The target, whose residues carry no prefix, is an antibiotic biosynthesis monooxygenase from Pseudomonadota: MIFAEMDYPESYSDFHNELKMHLSGYFQRLESGLQGDSWFWIHEQEGKVAIDTFTSMKHQVKAPSSGPHVQKVIQVLQARYKVKVYAEPLPEGHEAHQA

The starting design is an antibody Fv, numbered sequentially along each of its heavy (H:) and light (L:) chains: VH: EVQLVESGGGLVQPGGSLRLSCAASGFTLSNYEMNWVRQAPGKGLEWVGEIKNIVDIITTHYAESVKGRFTISRDDSKNSLYLQMNSLKTEDTAVYYCARGPHLQVLPYGEYDYKAPWGQGTTVTVSS VL: DIVMTQTPLSLSVTPGQPASISCKSSQSLPEYYVNGGLNWVLQKPGQSPQRLIYEVSNRDSGVPDRFSGSGSGTDFTLKISRVEAEDVGVYYCMQSYKGKTFGQGTKLEIK

Modelled complex:
């Protein structure tokens, strides 16, 4: 499910290191990569939260379900960045119709 | 009604200490970034520092002119913000304001309180 | 530290005429930053400061639409389309991207 989308005019490849630095200040279990797309995995007690560009040209906040860990990630992002938070989580499309 | 009221200003000698208070009403202080801003007599505004709680992480940041001498804290049970000022210098003479910054919690659009109230200020004079 | 430079430092304006205040930052203020990175604050005579504009161009509640903010990068502008007597005071720009820094202020007076 997609809970939020970030709103920045820069390309996500130029934004990647800024976001990495900010997230590193708040999350101990953070993995990330930049190859073609930008992605971050945040491992919390309630589960993994992903922040990536796989389904948009801007970073989106993704998790299997809502919960306090998703709210925490969004709050950390909103402390520094413009973030559109969806009132209802969006499904990640069915891009894998064949898959 | 959203209000901020500063208190604790006064006359203090160089090298002395003073604690300022900012009582908040009409909102939950820990949901917002809070700031201290000062204004020396006849001068412009100068940011002193901020405190914010993002989830379980409380962070503070300070202007270089006060770093290591001033400490911002809060007491959520009293809905109050504090500025502990140590090793005071004559250049710390100013009116000190507390000011509410941005909301720190996730809310749907249209539910954010975007007001940015300032208190009326409290005067600190550092003089021999 | 990011230095904010305002021009002019003083304005004397006939009521009903426009006014414009420039604010330049020593570093580019990224557009990805929440709270605009750039705000405008007014201090009326004998009063506490009040925010007028947040995130470059958004008016606070109760701020008349004759006030408008614009700009990006290092160059920002506050415009008042028709100055009224109640607009007197000192106007500050403030960056909030890295710490917070105010400009020197622009004193607006009625001619």
């Amino acid at each position: 499910m997609i809970f939020a989308e970030m709103d920045y005019p820069e390309s996500y490849s130029d934004f990647h290191n800024e976001l990495k630095m900010h997230l590193s200040g708040y999350f101990q279990r953070l993995e990330s990569g930049l190859q073609g797309d930008s992605w971050f995995w945040i491992h919390e007690q309630e589960g993994k939260v992903a922040i990536d560009t796989f389904t948009s040209m801007k970073h989106q906040v993704k998790a299997p379900s809502s919960g306090p860990h998703v709210q925490k990630v969004i709050q950390v992002l909103q402390a520094r960045y413009k973030v559109k938070v969806y009132a209802e989580p969006l499904p990640e499309g069915h891009e894998a119709h064949q898959a | 009604e959203v209000q901020l009221v500063e208190s604790g200003g006064g006359l203090v000698q160089p090298g002395g200490s003073l604690r300022l208070s900012c009582a908040a009403s009409g909102f939950t202080l820990s949901n917002y970034e809070m700031n201290w801003v000062r204004q020396a007599p006849g001068k412009g505004l100068e940011w002193v520092g901020e405190i914010k709680n993002i989830v379980d992480i409380i962070t503070t940041h300070y202007a270089e002119s006060v770093k290591g001498r001033f400490t911002i804290s809060r007491d959520d049970s009293k809905n109050s913000l504090y500025l502990q000022m140590n090793s005071l210098k004559t250049e710390d003479t100013a009116v000190y304001y507390c000011a509410r910054g941005p909301h720190l919690q996730v809310l749907p659009y249209g539910e954010y309180d975007y007001k940015a109230p300032w208190g009326q200020g409290t005067t600190v004079t550092v003089s021999s | 530290d990011i230095v904010m430079t305002q021009t002019p430092l003083s304005l004397s304006v006939t009521p009903g005429q426009p006014a414009s205040i420039s604010c330049k930052s020593s570093q580019s203020l990224p557009e990805y930053y929440v709270n605009g990175g750039l705000n405008w604050v007014l201090q009326k005579p004998g009063q506490s400061p009040q925010r007028l504009i947040y995130e470059v161009s958004n008016r606070d509640s109760g701020v008349p639409d004759r006030f408008s903010g614009s700009g990006s990068g290092t160059d920002f502008t506050l415009k008042i389309s028709r100055v009224e007597a109640e607009d007197v005071g000192v106007y500050y720009c403030m960056q909030s991207y890295k710490g917070k820094t105010f400009g020197q202020g622009t004193k607006l007076e009625i001619k």

Every structure and binding outcome described here comes from computational prediction rather than measurement.

What happens when H:Y109→S and L:E55→D are made together? Predicted affinity is higher, and this becomes the best design so far. H:Y109 only grazes V83, and the serine has no lasting contact with the target. L:E55 makes marginal contact with K82, whereas the aspartate forms a salt bridge with it. Either the charge pairing or the removal of a bulky ring could help, and this design cannot separate them.

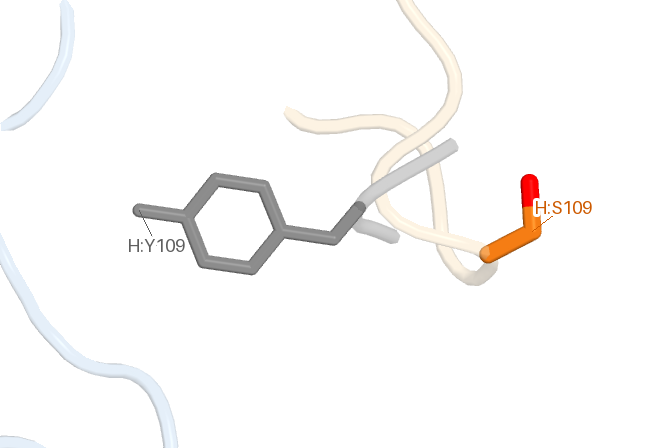
H:Y109→S is shown with the old binder laid onto the new pose, the old side chain gray and the new one orange; target residues, blue in close-ups, are too distant to be drawn. Dashes in these pictures mark polar contacts in a single prediction; only those that persist from model to model count as bonds in the text.

How does L:P30→R affect the best design so far? Computed binding goes down sharply, so the proline stays. L:P30, in the first light-chain loop, just brushes E10, and with arginine the binder cannot be placed reliably on the target. A positive charge might seem suited to this acidic neighborhood, but the proline may matter more as a restraint on the loop's shape.

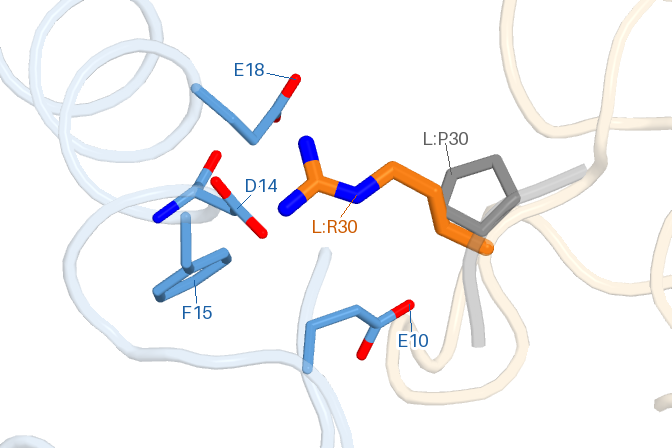
L:P30→R is laid onto the earlier design's pose beside target residues E10, D14, F15 and E18.

What does the neighboring edit L:E31→Y do? Predicted affinity is about the same, and the edit is not kept. The glutamate rests against P9 and has backbone hydrogen bonds to E10 and K82. Tyrosine loses the E10 bond, adds a hydrogen bond to D7 and lies against D7, Y8, P9 and K82, while L:Y32 gains a backbone bond with K82. A broader footprint need not bring a net predicted gain.

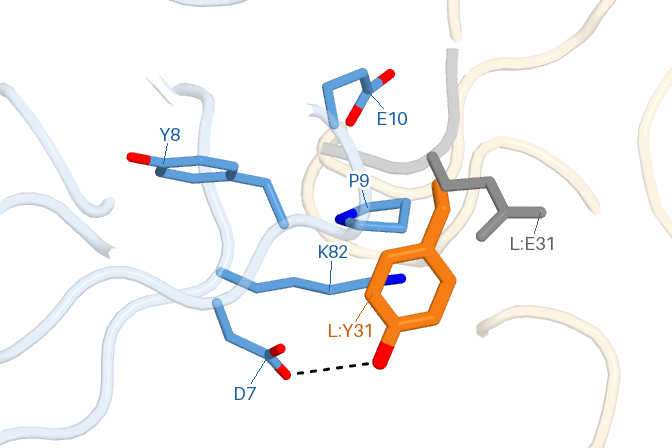
L:E31→Y is shown with target residues D7, Y8, P9, E10 and K82.

In the third heavy-chain loop, what comes of H:Y112→R? The predicted effect is strongly positive, making this the best design so far. The tyrosine only skims Q78, whereas arginine hydrogen-bonds to the backbone of Q78 and Y81. Its long, positive side chain probably suits the carbonyl oxygens exposed where this target helix ends. Elsewhere, L:Y32 gains a backbone bond with K82, and H:V106 loses contact with Q75.

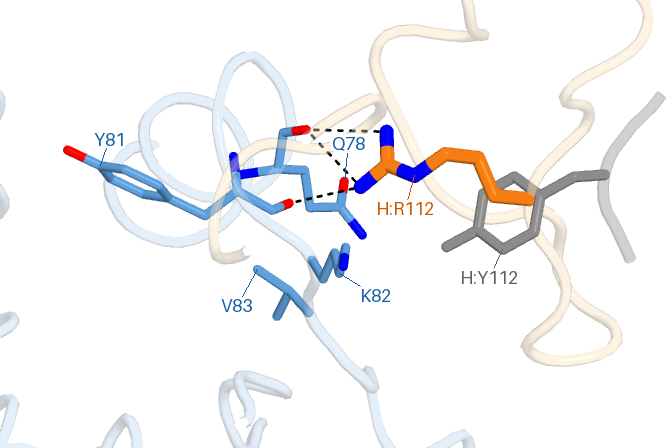
H:Y112→R is shown near target residues Q78, Y81, K82 and V83, with the old binder laid onto the new pose.

How does a design with L:V34→P compare? It is a far poorer predicted binder, and valine is retained. L:V34 sits against R80 and Y81 and shares a backbone-to-backbone hydrogen bond with R80. Proline still touches both and reaches K82, but it has no amide hydrogen to donate, and the bond disappears. That loss plausibly unsettles the interface, since the bonds from H:R112 to Q78 and from L:E31 to E10 also go.

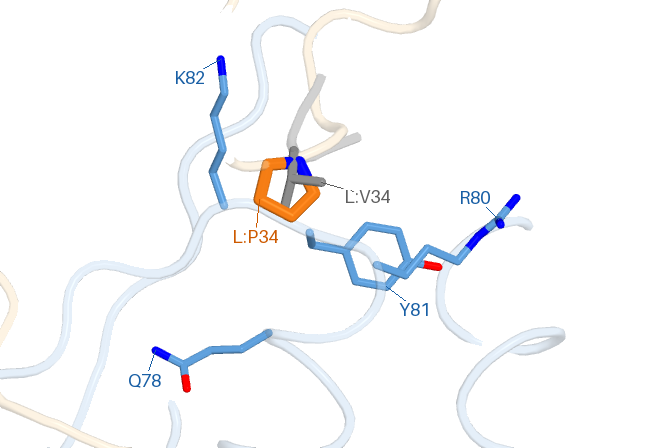
Target residues Q78, R80, Y81 and K82 are drawn around L:V34→P.

Does L:N35→G, one position along, make a difference? Computed binding is essentially unchanged, so the asparagine remains. Neither residue has a persistent contact with the target, which fits the neutral result. L:V34 picks up a contact with K82, without evident benefit.

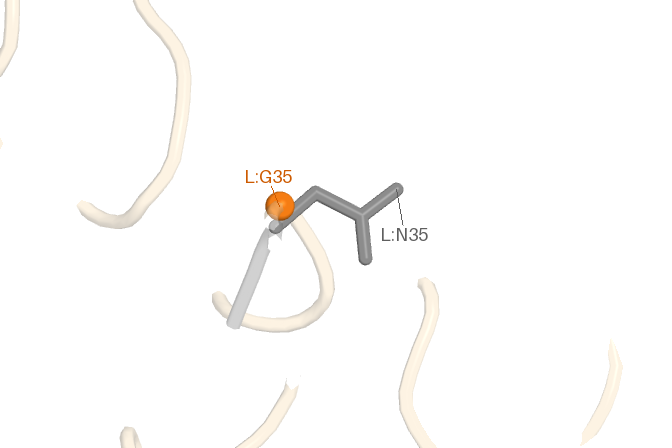
L:N35→G is shown with no target residue near enough to draw.

In the second heavy-chain loop, what is the effect of H:I57→T? Predicted affinity is lower, and the edit is dropped. Isoleucine leans on the ring of Y26, while the smaller, more polar threonine has no stable contact. H:V55 also loses its hold on Q75 and V76, suggesting that H:I57 helps seat this loop on the target's helices.

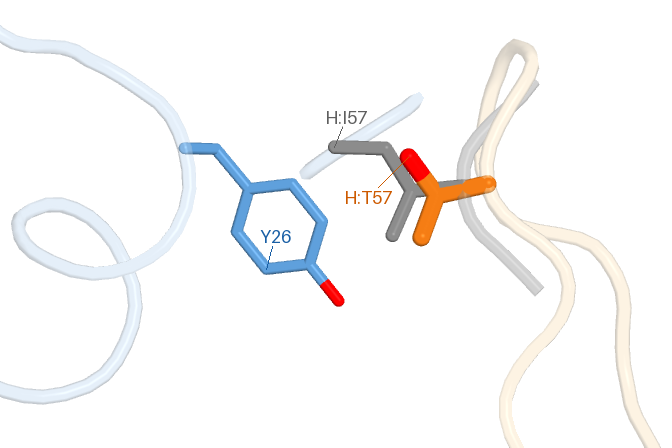
H:I57→T appears beside target residue Y26.

What follows from L:Y32→M? The predicted effect is roughly neutral, and tyrosine stays. Its ring nestles among Y8, E10, F15, E18 and Y81. Methionine gives up Y8 and E18 but keeps the rest, along with the backbone bond to K82. A flexible hydrophobic side chain therefore seems able to stand in for the ring against F15 and Y81.

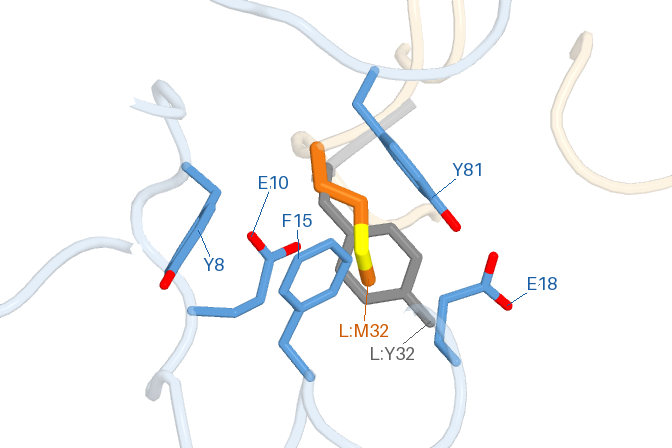
L:Y32→M is shown among target residues Y8, E10, F15, E18 and Y81.

How does H:L104→T fare? Computed binding goes down a long way, so leucine is kept. H:L104 lies against A79, and their backbones share a hydrogen bond. Threonine loses that bond and makes only glancing contact with Q75 and A79, although L:Y32 gains a hydrogen bond to E18. Leucine's hydrophobic fit may be what holds this stretch of backbone in position.

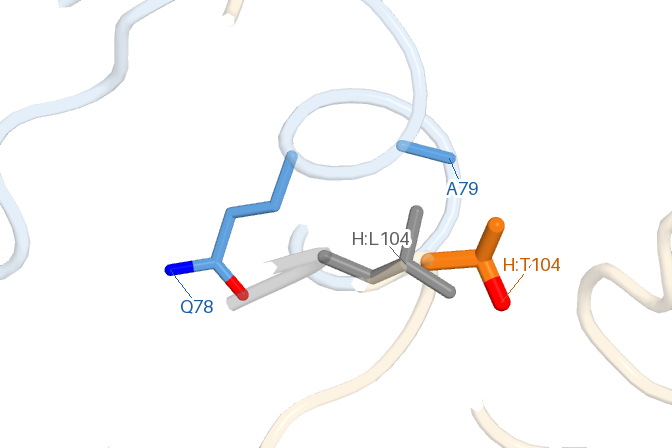
H:L104→T is drawn with target residues Q78 and A79.

What happens when L:D55→E restores the starting residue? Predicted affinity is higher, and this is now the best design so far. Both acids form a salt bridge with K82, so the contacts do not explain the difference, though the longer glutamate may reach the lysine more comfortably. The result hints that H:Y109→S supplies the gain in the earlier paired design, but the arrival of H:R112 since then leaves this uncertain.

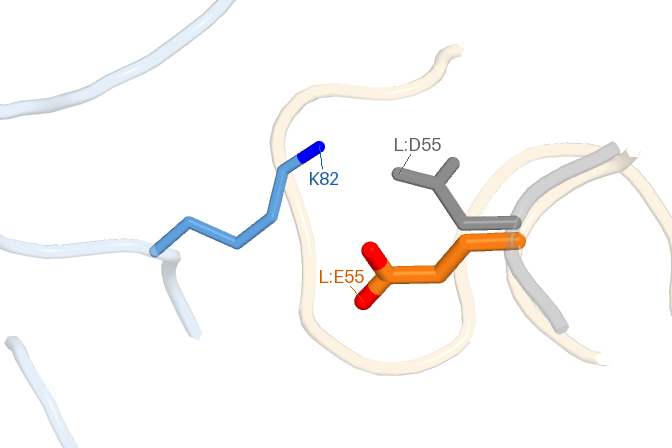
L:D55→E appears next to target residue K82.

What do H:I54→T and H:R112→S do in combination? The predicted effect is strongly negative, and neither is carried forward. In the best design so far, H:I54 covers a hydrophobic patch made of Y26, V76 and A79, while H:R112 bonds to the backbone of Q78 and Y81. The edited binder has no dependable modelled position. Threonine is probably too polar for the patch and serine too short to reach the backbone, but their separate costs are unknown.

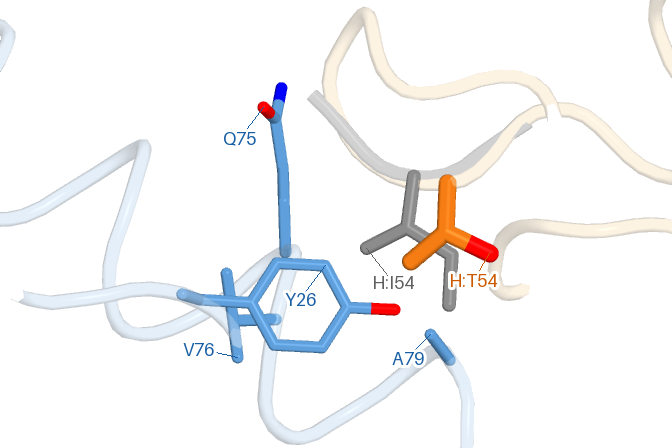
H:I54→T is shown with target residues Y26, Q75, V76 and A79.

How does an aromatic ring, introduced by H:I57→Y, compare with isoleucine? Predicted affinity is much lower, and isoleucine stays. Its contact with Y26 gives way to a complex too uncertain to interpret. Since threonine also does worse here, the position appears to favor a medium-sized aliphatic side chain.

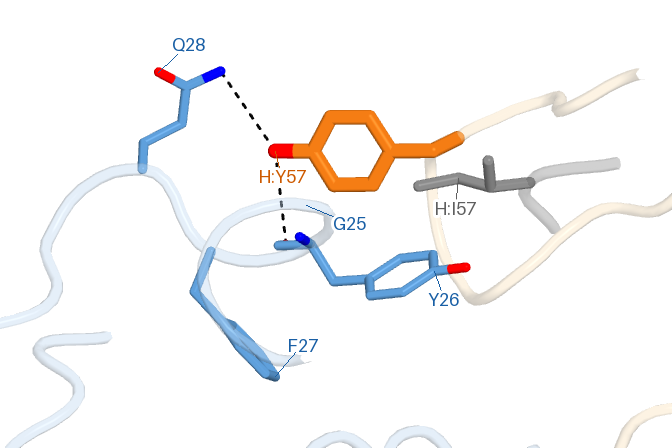
Target residues G25, Y26, F27 and Q28 are drawn near H:I57→Y.

Where does a design with both L:P30→W and L:Y32→V stand? Its predicted affinity is far lower, and neither edit is kept. Tryptophan spreads over E10, F15 and E18, where proline only brushes E10. Valine keeps the tyrosine's contacts with Y8, F15 and Y81 and has a backbone bond with K82, but gives up E10 and E18. L:Y33 gains a bond to E18, while L:E55 loses its salt bridge with K82. The loop may be rearranging without its proline, though the two edits' effects cannot be told apart.

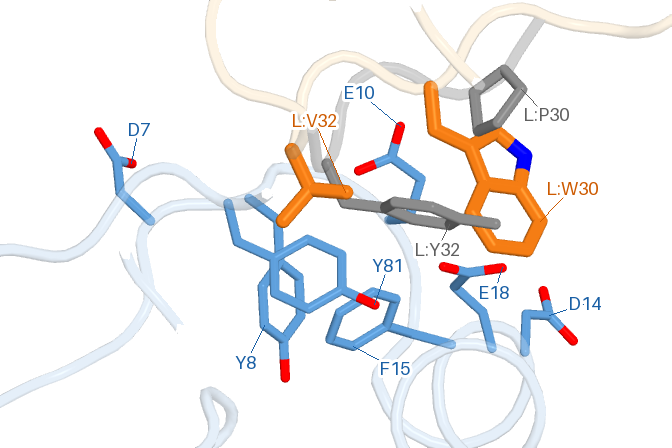
L:Y32→V and L:P30→W are shown with target residues Y8, E10, F15, E18 and Y81, among others.

In the first heavy-chain loop, what does H:E33→Y bring? This design is a much poorer predicted binder and is set aside. The glutamate has no regular contact with the target, yet with tyrosine no reliable binding arrangement emerges. Direct contacts offer no explanation, though the ring might crowd neighboring loops or the lost charge might matter.

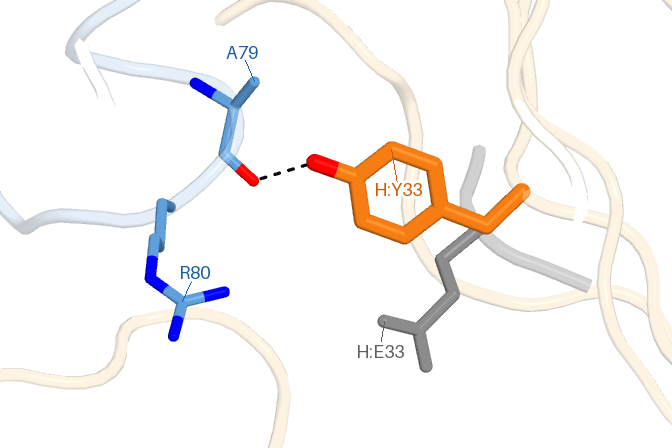
H:E33→Y is shown with target residues A79 and R80.

What results from pairing H:V55→D with L:Y32→R? Computed binding goes down steeply, and both edits are discarded. H:V55 touches Y26, K72, Q75 and V76, whereas aspartate keeps only K72, forming a salt bridge. L:R32 stays against Y8, F15 and Y81, loses E10, and makes a salt bridge with E18 and a backbone bond with K82. Elsewhere, L:Y33 gains a bond to E18, but the backbone bonds from H:L104 to A79 and from L:E31 to K82 vanish. The new charge pairs apparently cannot repay the losses, though neither edit can be blamed alone.

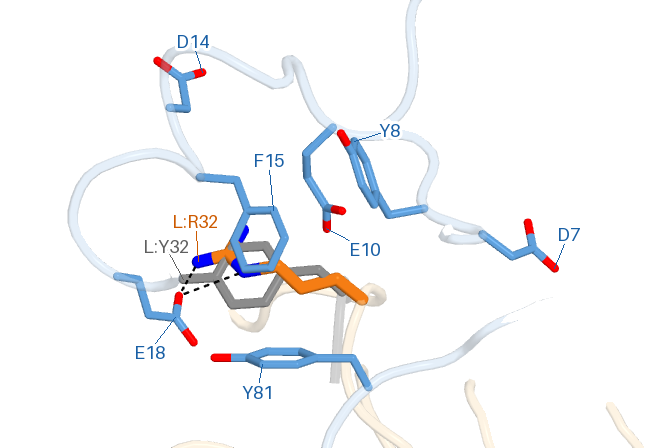
L:Y32→R is drawn among target residues including Y8, E10, F15, E18 and Y81.

How do H:L104→H and L:E55→Q act together? Their predicted effect is strongly negative, so the best design so far is unchanged. Histidine preserves the backbone bond with A79 but not leucine's snug contact with it. Uncharged glutamine reduces the salt bridge with K82 to a faint touch. Backbone bonds from H:V106 to Q78 and from L:E31 to K82 also disappear. Either edit, or both, could account for the drop.

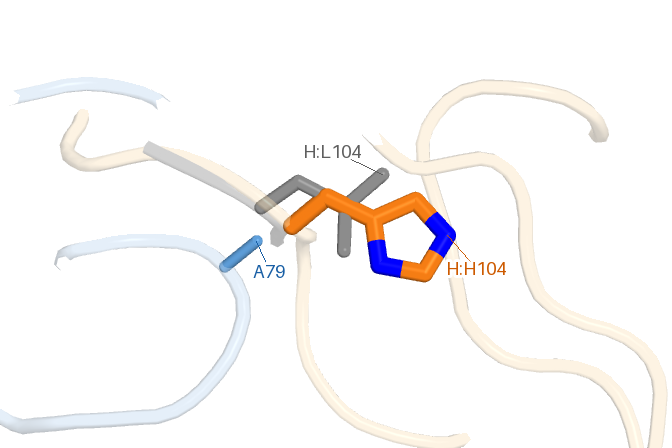
H:L104→H appears beside target residue A79.

What is the outcome of H:Y114→K? Computed binding goes down markedly, and tyrosine is retained. The ring only grazes K82, and the new lysine makes no lasting contact, while H:L104 loses its backbone bond with A79. The tyrosine may support the third heavy-chain loop, or a positive charge may be unwelcome near K82.

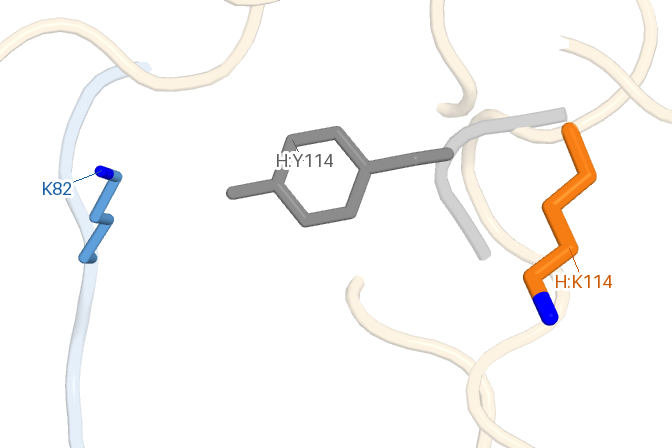
H:Y114→K is shown with target residue K82.

What does H:V55→E do on its own? Predicted affinity stays about level, and valine remains. Glutamate keeps the contacts with K72 and Q75 but lets go of Y26 and V76. This position thus seems able to accept an acid, so the drop in the earlier pair may owe more to aspartate's shorter reach or to L:Y32→R.

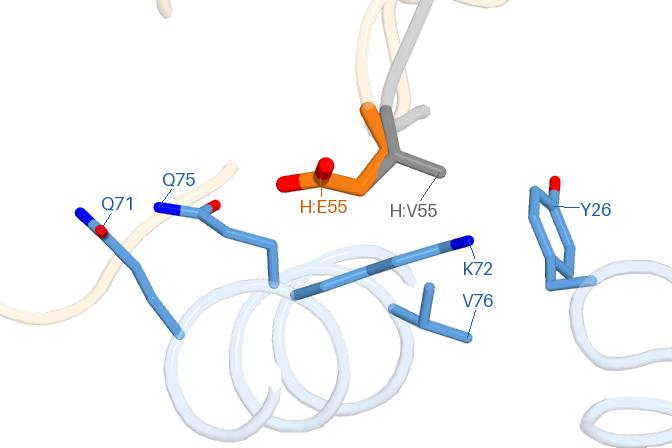
H:V55→E is shown with target residues Y26, Q71, K72, Q75 and V76.

The best design overall carries H:Y109→S and H:Y112→R, with L:E55 restored, and is a far better predicted binder than the starting design, with a confidently modelled interface: VH: EVQLVESGGGLVQPGGSLRLSCAASGFTLSNYEMNWVRQAPGKGLEWVGEIKNIVDIITTHYAESVKGRFTISRDDSKNSLYLQMNSLKTEDTAVYYCARGPHLQVLPSGERDYKAPWGQGTTVTVSS VL: DIVMTQTPLSLSVTPGQPASISCKSSQSLPEYYVNGGLNWVLQKPGQSPQRLIYEVSNRDSGVPDRFSGSGSGTDFTLKISRVEAEDVGVYYCMQSYKGKTFGQGTKLEIK

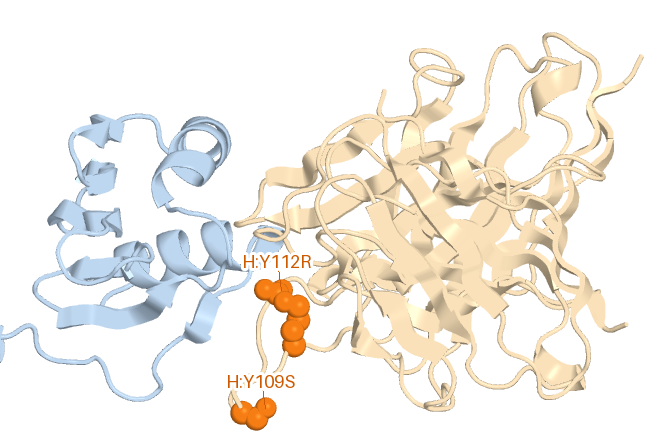
The whole final complex shows the target in pale blue and the binder in pale orange, with the side chains changed by H:Y109→S and H:Y112→R as orange spheres.

The predictions favor a binder that engages the target from Q78 to K82, largely through its backbone. Arginine at H:112 bonds to Q78 and Y81 and gives the clearest gain. Leucine at H:104 and valine at L:34 combine nonpolar contact with backbone bonds to A79 and R80, respectively, and glutamate is preferred over aspartate at L:55, opposite K82. The patch around Y26 favors aliphatic residues such as H:I54 and H:I57, while F15 and Y81 accept tyrosine or methionine at L:32. Serine at H:109 may help, though it is never tried alone.

Some change is tolerated at L:31, L:35 and H:55, without predicted gain. The predictions argue against proline at L:34, threonine at H:104, and either threonine or tyrosine at H:57. They also disfavor the replacements tried for L:P30, H:E33 and H:Y114, residues that scarcely touch the target but may hold the binding loops in shape.